Biochemist: A tyrosine sits in a loop of our target, just ahead of a short strand, and that is where a 90-residue minibinder is meant to dock. The target is a cathepsin propeptide inhibitor domain-containing protein from eels (Anguilliformes).

Its sequence is: MTAMAKNLEKKPEIYDNNDGNVDKDWKDWKTKHGKSYNTPEEEEKRKNAWLETRVRVTEHNKKYLDGKETYSQAANQFADLLPGEGPPTGLIMPK

The starting binder is: GSEKKVILKLGDAVIEFDKEEGIVTIEPGPESGAPFDPKMRAPKDSGDREKFKKALRKMVEAFLKEYKKYSPEEYDVDEVVDELMDKIYQ

Computed backbone of the complex, before any changes:
């Protein structure tokens, strides 16, 4: 069996919120998930929540790469949820 | 592949399996509210399946504790894992 036959796992998501790509990544993420916000103030709060989600996913995935966790994580359409917030009631969630 | 199949539902969350990529993903539902999808690769080699089953149990158990509104006592983790193993490797 070769290394490729082991079905090399795609590299888990490791984000760097300080690499100069945050604004592009935010725009791409919003487009991918059909996100729009009513005010610039709401968008800023949502962007900050999304940044925090990226930190948590990255910390988990570093543990996964170190063998300290058995599974990886990928940020999803709920990555902009505010702390303590559940998902919206679902009427605007893109498919 | 791009063709994922739902192989189990846990409340409003779903567990999907992509047979071509060998990837199991838990996708939270609207009520369960988790901002990320746990993922793991299912081995093709039968010699690795017991280790995979143990890792799968940890992922399912962690999801039930962190991402569902209700306690994991609503689901028997071992029954969920056995069903997933059957669906993945049938």
């Amino acid at each position: 069996m070769t290394a490729m036959a082991k079905n090399l796992e795609k590299k888990p998501e490791i984000y760097d919120n300080n690499d100069g790509n945050v604004d592009k990544d935010w725009k791409d993420w919003k487009t991918k998930h059909g996100k729009s916000y009513n005010t610039p103030e709401e968008e800023e709060k949502r962007k900050n929540a999304w940044l925090e989600t990226r930190v948590r996913v990255t910390e988990h995935n570093k543990k996964y790469l170190d063998g300290k966790e058995t599974y990886s994580q990928a940020a999803n359409q709920f990555a902009d949820l505010l702390p303590g917030e559940g998902p919206p009631t679902g009427l605007i969630m893109p498919k | 592949g791009s063709e994922k199949k739902v192989i189990l539902k846990l409340g409003d969350a779903v567990i999907e399996f992509d047979k071509e990529e060998g990837i199991v993903t838990i996708e939270p539902g609207p009520e369960s509210g988790a901002p990320f999808d746990p993922k793991m690769r299912a081995p093709k080699d039968s010699g690795d399946r017991e280790k995979f089953k143990k890792a799968l149990r940890k992922m399912v158990e962690a999801f039930l504790k962190e991402y569902k509104k209700y306690s994991p006592e609503e689901y028997d983790v071992d029954e969920v894992v056995d069903e997933l193993m059957d669906k993945i490797y049938q």

How do the two meet?

Structural biologist: All the structures and effects I describe are computed predictions, and real binding may differ. The tyrosine is target Tyr71, and binder Pro38, Met40 and Met59 rest against it. The binder's fourth strand pairs with the target strand through backbone hydrogen bonds, from Asp37 to target Ala74 and from Lys39 to target Ser72. Binder Ala34, Pro35 and Asp37 hydrogen-bond to target Asn76. Around the edges, binder Phe36 lies against target Val57 and Gln73, and binder Arg41 reaches target Asn7 and Glu9.

Biochemist: The first candidate is Asp45Ala, in a binder loop. How does it fare?

Structural biologist: It scores below the starting design, which remains the running best. Asp45 has no consistent contact with the target, yet with alanine the binder can't be placed reliably. Aspartate often steadies a loop by bonding to nearby backbone, but that is a guess, and the contacts don't explain the result.

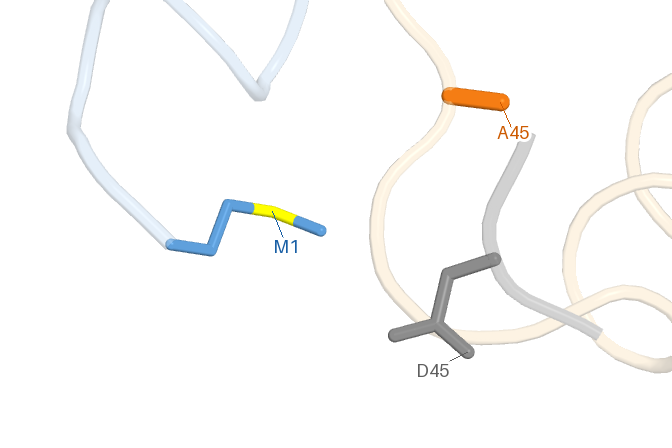
Asp45Ala laid onto the earlier design's pose near target Met1, with the old side chain gray, the new one orange and the target's residues blue. Throughout, dashed lines are the polar contacts of just the one model drawn; the text follows the consensus of the predictions, so the two can differ.

Biochemist: What about Ala34Leu, in the loop leading into the binder's fourth strand?

Structural biologist: The predicted effect is positive, and this becomes the running best. Alanine and leucine make the same backbone hydrogen bond to target Asn76, so no new contact accounts for the gain. Target Pro87 is nearby, and a larger nonpolar side chain may suit that neighborhood.

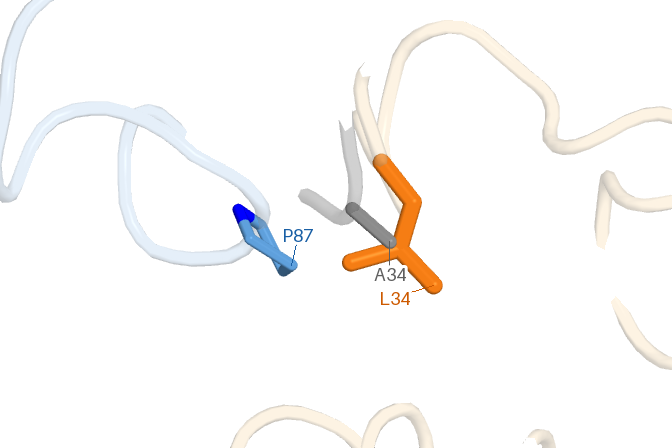
Ala34Leu shown with target Pro87.

Biochemist: With Leu34 in place, what does Asp37Pro do in the fourth strand?

Structural biologist: It is predicted to weaken binding greatly. Asp37 pairs its backbone with target Ala74, and both hydrogen-bonds to and leans on target Asn76. With proline, no dependable arrangement of the complex emerges. Proline lacks both the amide hydrogen used in strand pairing and a polar side chain, so it probably undermines both roles.

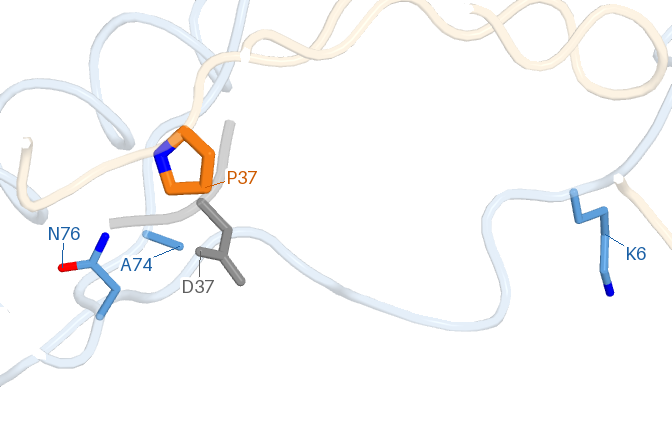
Asp37Pro with target Lys6, Ala74 and Asn76.

Biochemist: And Gly29Met, in the loop after the binder's third strand?

Structural biologist: The calculation disfavors it. Gly29 only grazes target Phe78, and although methionine can pack well against an aromatic ring, the docking becomes uncertain. The loop may need glycine's backbone freedom, or there may be no room for a side chain.

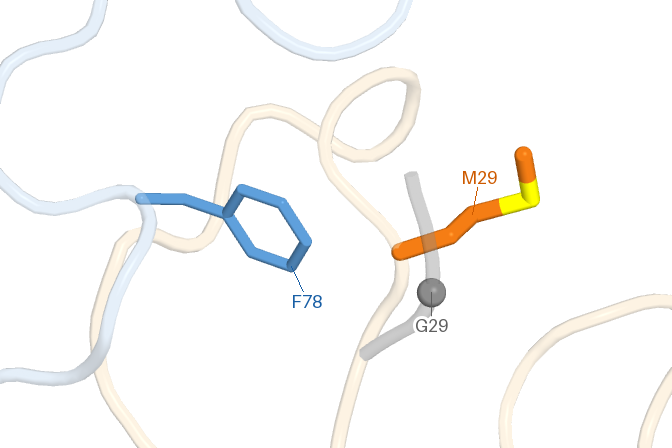
Gly29Met laid onto the earlier design's pose, with target Phe78.

Biochemist: Met59Trp puts an aromatic side chain on the binder's first helix. What happens?

Structural biologist: That candidate scores far below the running best. Met59 lies against target Tyr71, whereas the tryptophan version has no trustworthy placement. I infer that flexible methionine molds itself around the tyrosine in a way that a broad, rigid indole ring cannot.

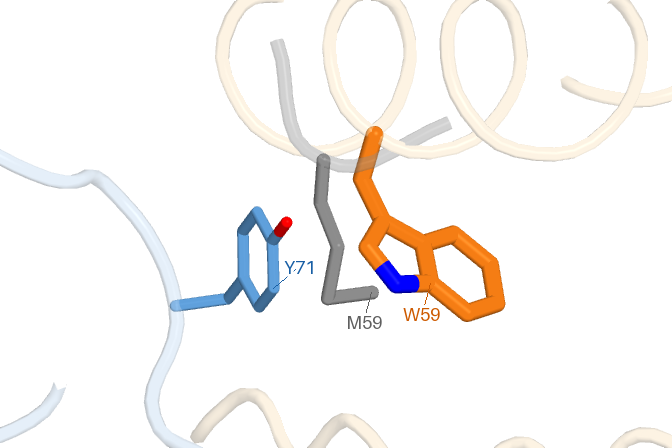
Met59Trp beside target Tyr71.

Biochemist: How does the binder take Ser32Glu, another loop swap?

Structural biologist: The predicted effect is strongly negative. Ser32 just brushes target Pro87, and with glutamate the binder's position is unresolved. The target's Phe78, Leu81 and Pro87 make these surroundings largely nonpolar, plausibly a poor home for a longer, charged side chain.

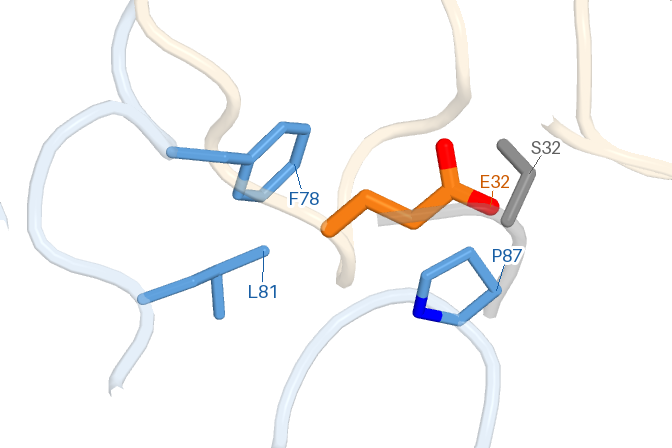
Ser32Glu laid onto the earlier design's pose, with target Phe78, Leu81 and Pro87.

Biochemist: Back at binder position 34, how does Leu34Lys compare?

Structural biologist: Lysine scores below leucine. The backbone hydrogen bond to target Asn76 survives, but binder Phe36 loses its contact with target Val57. Lysine is long too, so leucine's advantage seems to involve nonpolar character or shape more than length alone.

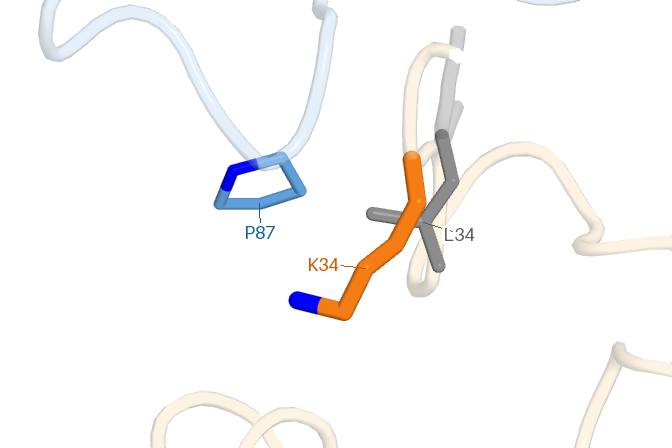
Leu34Lys shown with target Pro87.

Biochemist: And Leu34His at the same spot?

Structural biologist: It is also disfavored, so Leu34 stays. Again the backbone bond to target Asn76 holds. Binder Phe36 picks up target Arg56, but binder Pro35 comes away from target Thr53 and Ala79. Both polar replacements cost a neighbor some packing, which suggests that this side chain influences how the whole loop sits.

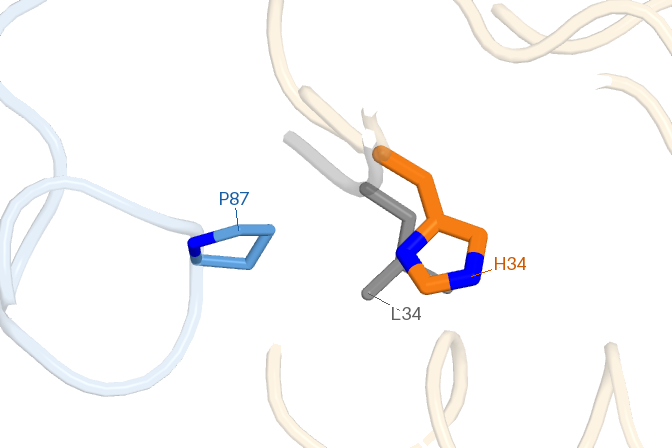
Leu34His shown with target Pro87.

Biochemist: Glu27Arg reverses a charge on the binder's third strand. What is the outcome?

Structural biologist: It is predicted to strengthen binding, and Arg27 joins Leu34 in the running best. The glutamate has no lasting contact with the target, while arginine just reaches target Gln77. Its length and hydrogen-bond donors could suit a glutamine, but so faint a contact is at most a partial explanation.

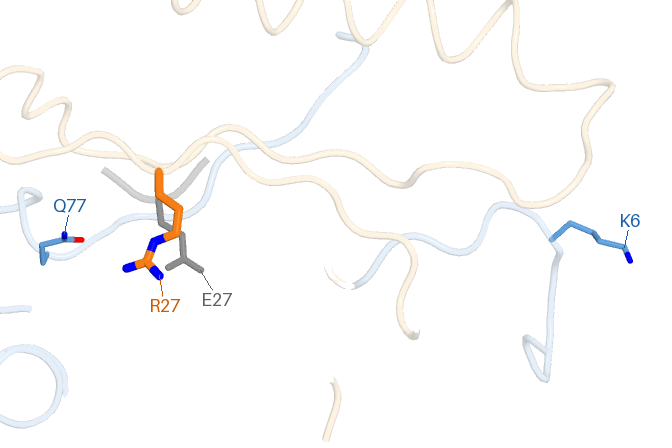
Glu27Arg with target Lys6 and Gln77.

Biochemist: Asp37Glu keeps the charge in the fourth strand and adds a methylene. How does that score?

Structural biologist: Below the running best. Glutamate keeps the backbone pairing with target Ala74 and still rests on target Asn76, but no longer hydrogen-bonds to it. Binder Arg41 also loses a hydrogen bond to the backbone of target Leu8. Contacts appear elsewhere: binder Phe36 meets target Arg56, binder Glu66 forms a salt bridge with that arginine, and binder Lys39 touches target Ala74. Apparently these don't make up for aspartate's precise reach to the asparagine.

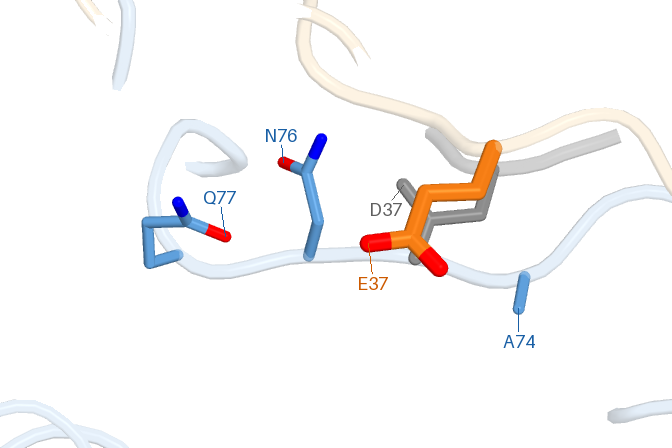
Asp37Glu with target Ala74, Asn76 and Gln77.

Biochemist: What of the opposite charge there, Asp37Lys?

Structural biologist: The calculation heavily disfavors it. Where aspartate bonds to target Ala74 and Asn76, lysine yields no reliable complex. Unlike proline, lysine has an ordinary backbone, so the side chain itself seems to matter. All three replacements fit a preference for a short hydrogen-bond acceptor here.

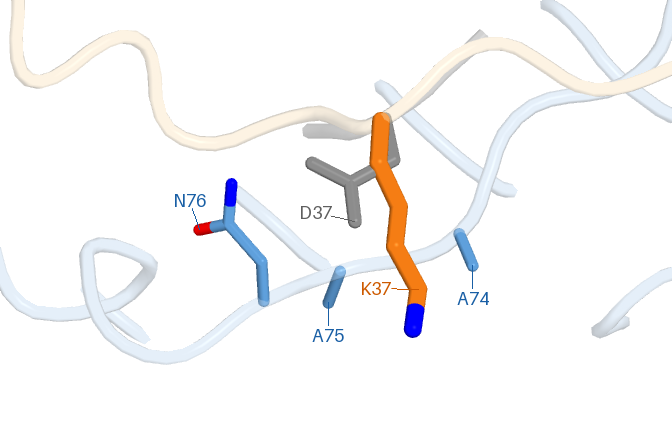
Asp37Lys with target Ala74, Ala75 and Asn76.

Biochemist: Next is Glu73Lys, a charge reversal in a binder loop. What does it do?

Structural biologist: It scores above the running best and is carried forward with Arg27 and Leu34. Neither glutamate nor lysine touches the target consistently, so the contacts offer no explanation. A change in overall charge or in the binder's own stability is possible.

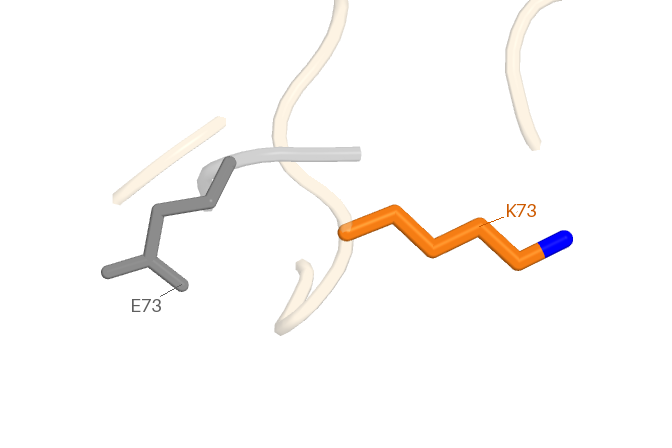
Glu73Lys, with the old binder laid onto the new pose and no target residue close enough to draw.

Biochemist: And Pro28Leu, just past the binder's third strand?

Structural biologist: That swap has a large negative predicted effect. Pro28 lightly touches target Asn76 and Phe78, and leucine keeps no regular contact. Binder Ile23 gains a contact with target Glu9, but binder Phe36 loses a backbone hydrogen bond to target Asn76. Proline's rigidity may hold the loop in a shape that supports that bond.

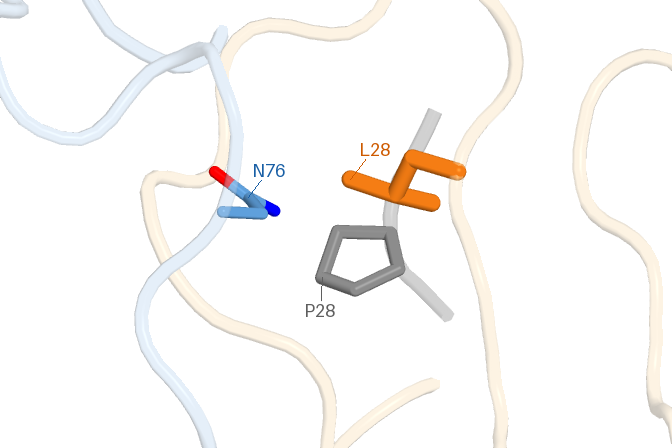
Pro28Leu shown with target Asn76.

Biochemist: Pro35Leu makes the same exchange at the other end of that loop. How does it come out?

Structural biologist: Far below the running best. Pro35 nestles against target Thr53 and Ala79 while its backbone bonds to the backbone of target Asn76. With leucine, the prediction can't settle on a placement. The compact ring probably fits this spot and also sets the backbone on course for strand pairing.

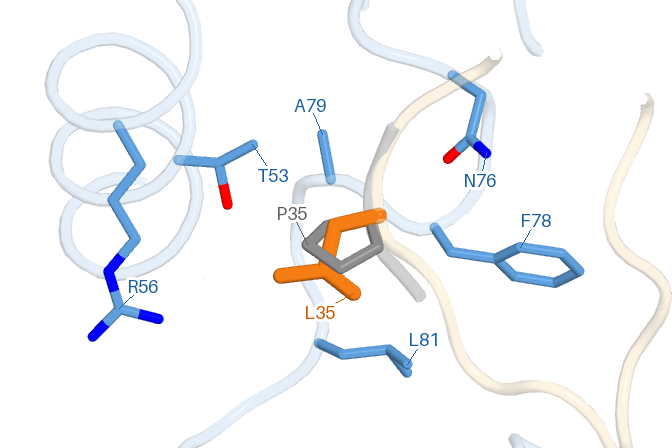
Pro35Leu among target Thr53, Arg56, Asn76, Phe78, Ala79 and Leu81.

Biochemist: What does the calculation make of Met40Tyr, in the fourth strand?

Structural biologist: It strongly disfavors the swap. Met40 sits against target Tyr71, and with tyrosine in its place the binding geometry is uncertain. As at binder position 59, a stiff aromatic ring may not fit the space that a pliable methionine occupies.

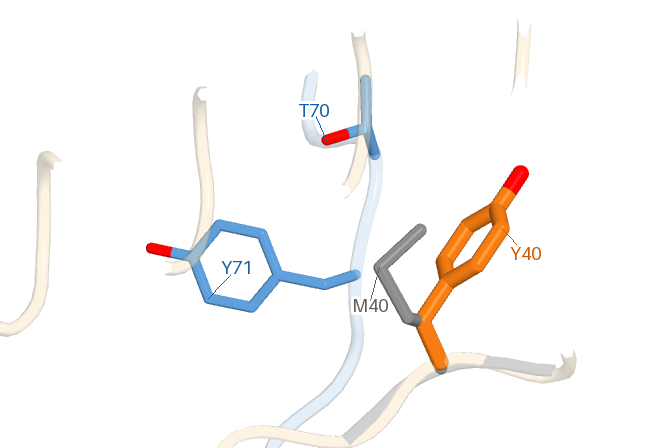
Met40Tyr laid onto the earlier design's pose, with target Thr70 and Tyr71.

Biochemist: How about Glu21Trp, in an earlier loop of the binder?

Structural biologist: It is predicted to weaken binding. Glu21 has no stable partner on the target, and tryptophan merely skims target Leu8. Trading a well-solvated charge for a large ring probably brings little when that ring finds so little to cover.

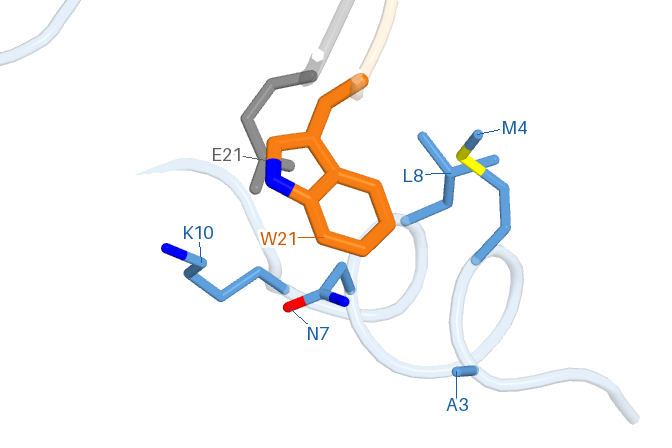
Glu21Trp with target Ala3, Met4, Asn7, Leu8 and Lys10.

Biochemist: And Pro38Phe, in the fourth strand?

Structural biologist: The calculation favors it, making it the running best. Phenylalanine lies against target Tyr71, as proline does, and binder Ala62 now meets that tyrosine too. Binder Asp37 gives up its packing against target Asn76 but keeps the hydrogen bond. Contact between aromatic rings may explain the gain, and phenylalanine also generally suits a strand better than proline.

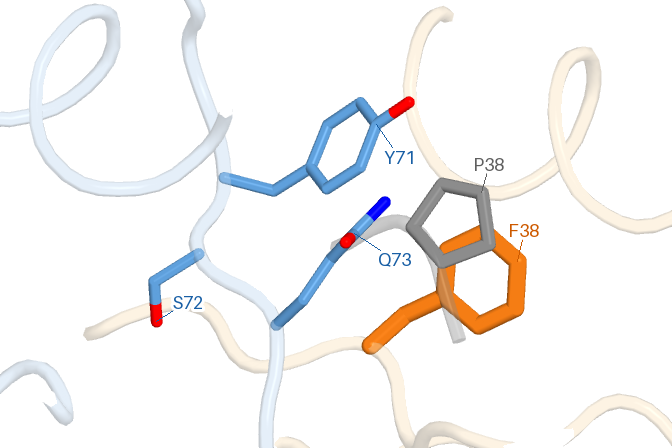
Pro38Phe with target Tyr71, Ser72 and Gln73.

Biochemist: Which design is best overall?

Structural biologist: The one carrying Glu27Arg, Ala34Leu, Pro38Phe and Glu73Lys. It scores far above the start, and its interface is predicted with confidence.

Its sequence is: GSEKKVILKLGDAVIEFDKEEGIVTIRPGPESGLPFDFKMRAPKDSGDREKFKKALRKMVEAFLKEYKKYSPKEYDVDEVVDELMDKIYQ

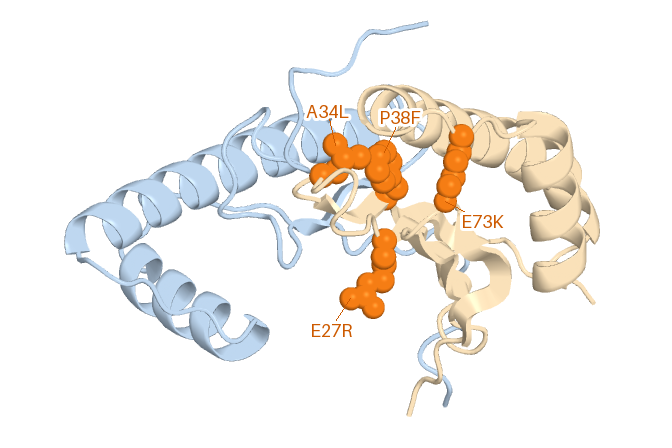
The whole final complex, with the target pale blue, the binder pale orange and the side chains that differ from the start as orange spheres.

Biochemist: So what does this target want from a binder?

Structural biologist: The predictions favor a strand that pairs with target Ser72 and Ala74, here through the backbones of binder Lys39 and Asp37, with an anchor at each end. One anchor is target Asn76, held by the backbone of binder residues 34 to 36 and by the short side chain of Asp37. Next to it, the preferred binder residues are a nonpolar leucine at 34 and a compact proline at 35, while binder Pro30 covers target Phe78.

The other anchor is target Tyr71, where the predictions favor a nonpolar cradle on the binder: phenylalanine at 38 and flexible methionines at 40 and 59, with Ala62 alongside. Positive residues are also favored over glutamate at binder positions 27 and 73, for less clear reasons.

As for what to avoid in the binder, the calculation disfavors aromatic rings in place of those methionines, glutamate, lysine or proline at 37, and lysine or histidine at 34. It also prefers Pro28, Gly29, Ser32 and Pro35 to the bulkier replacements tried, and keeps Glu21 and Asp45, even though neither has a steady hold on the target.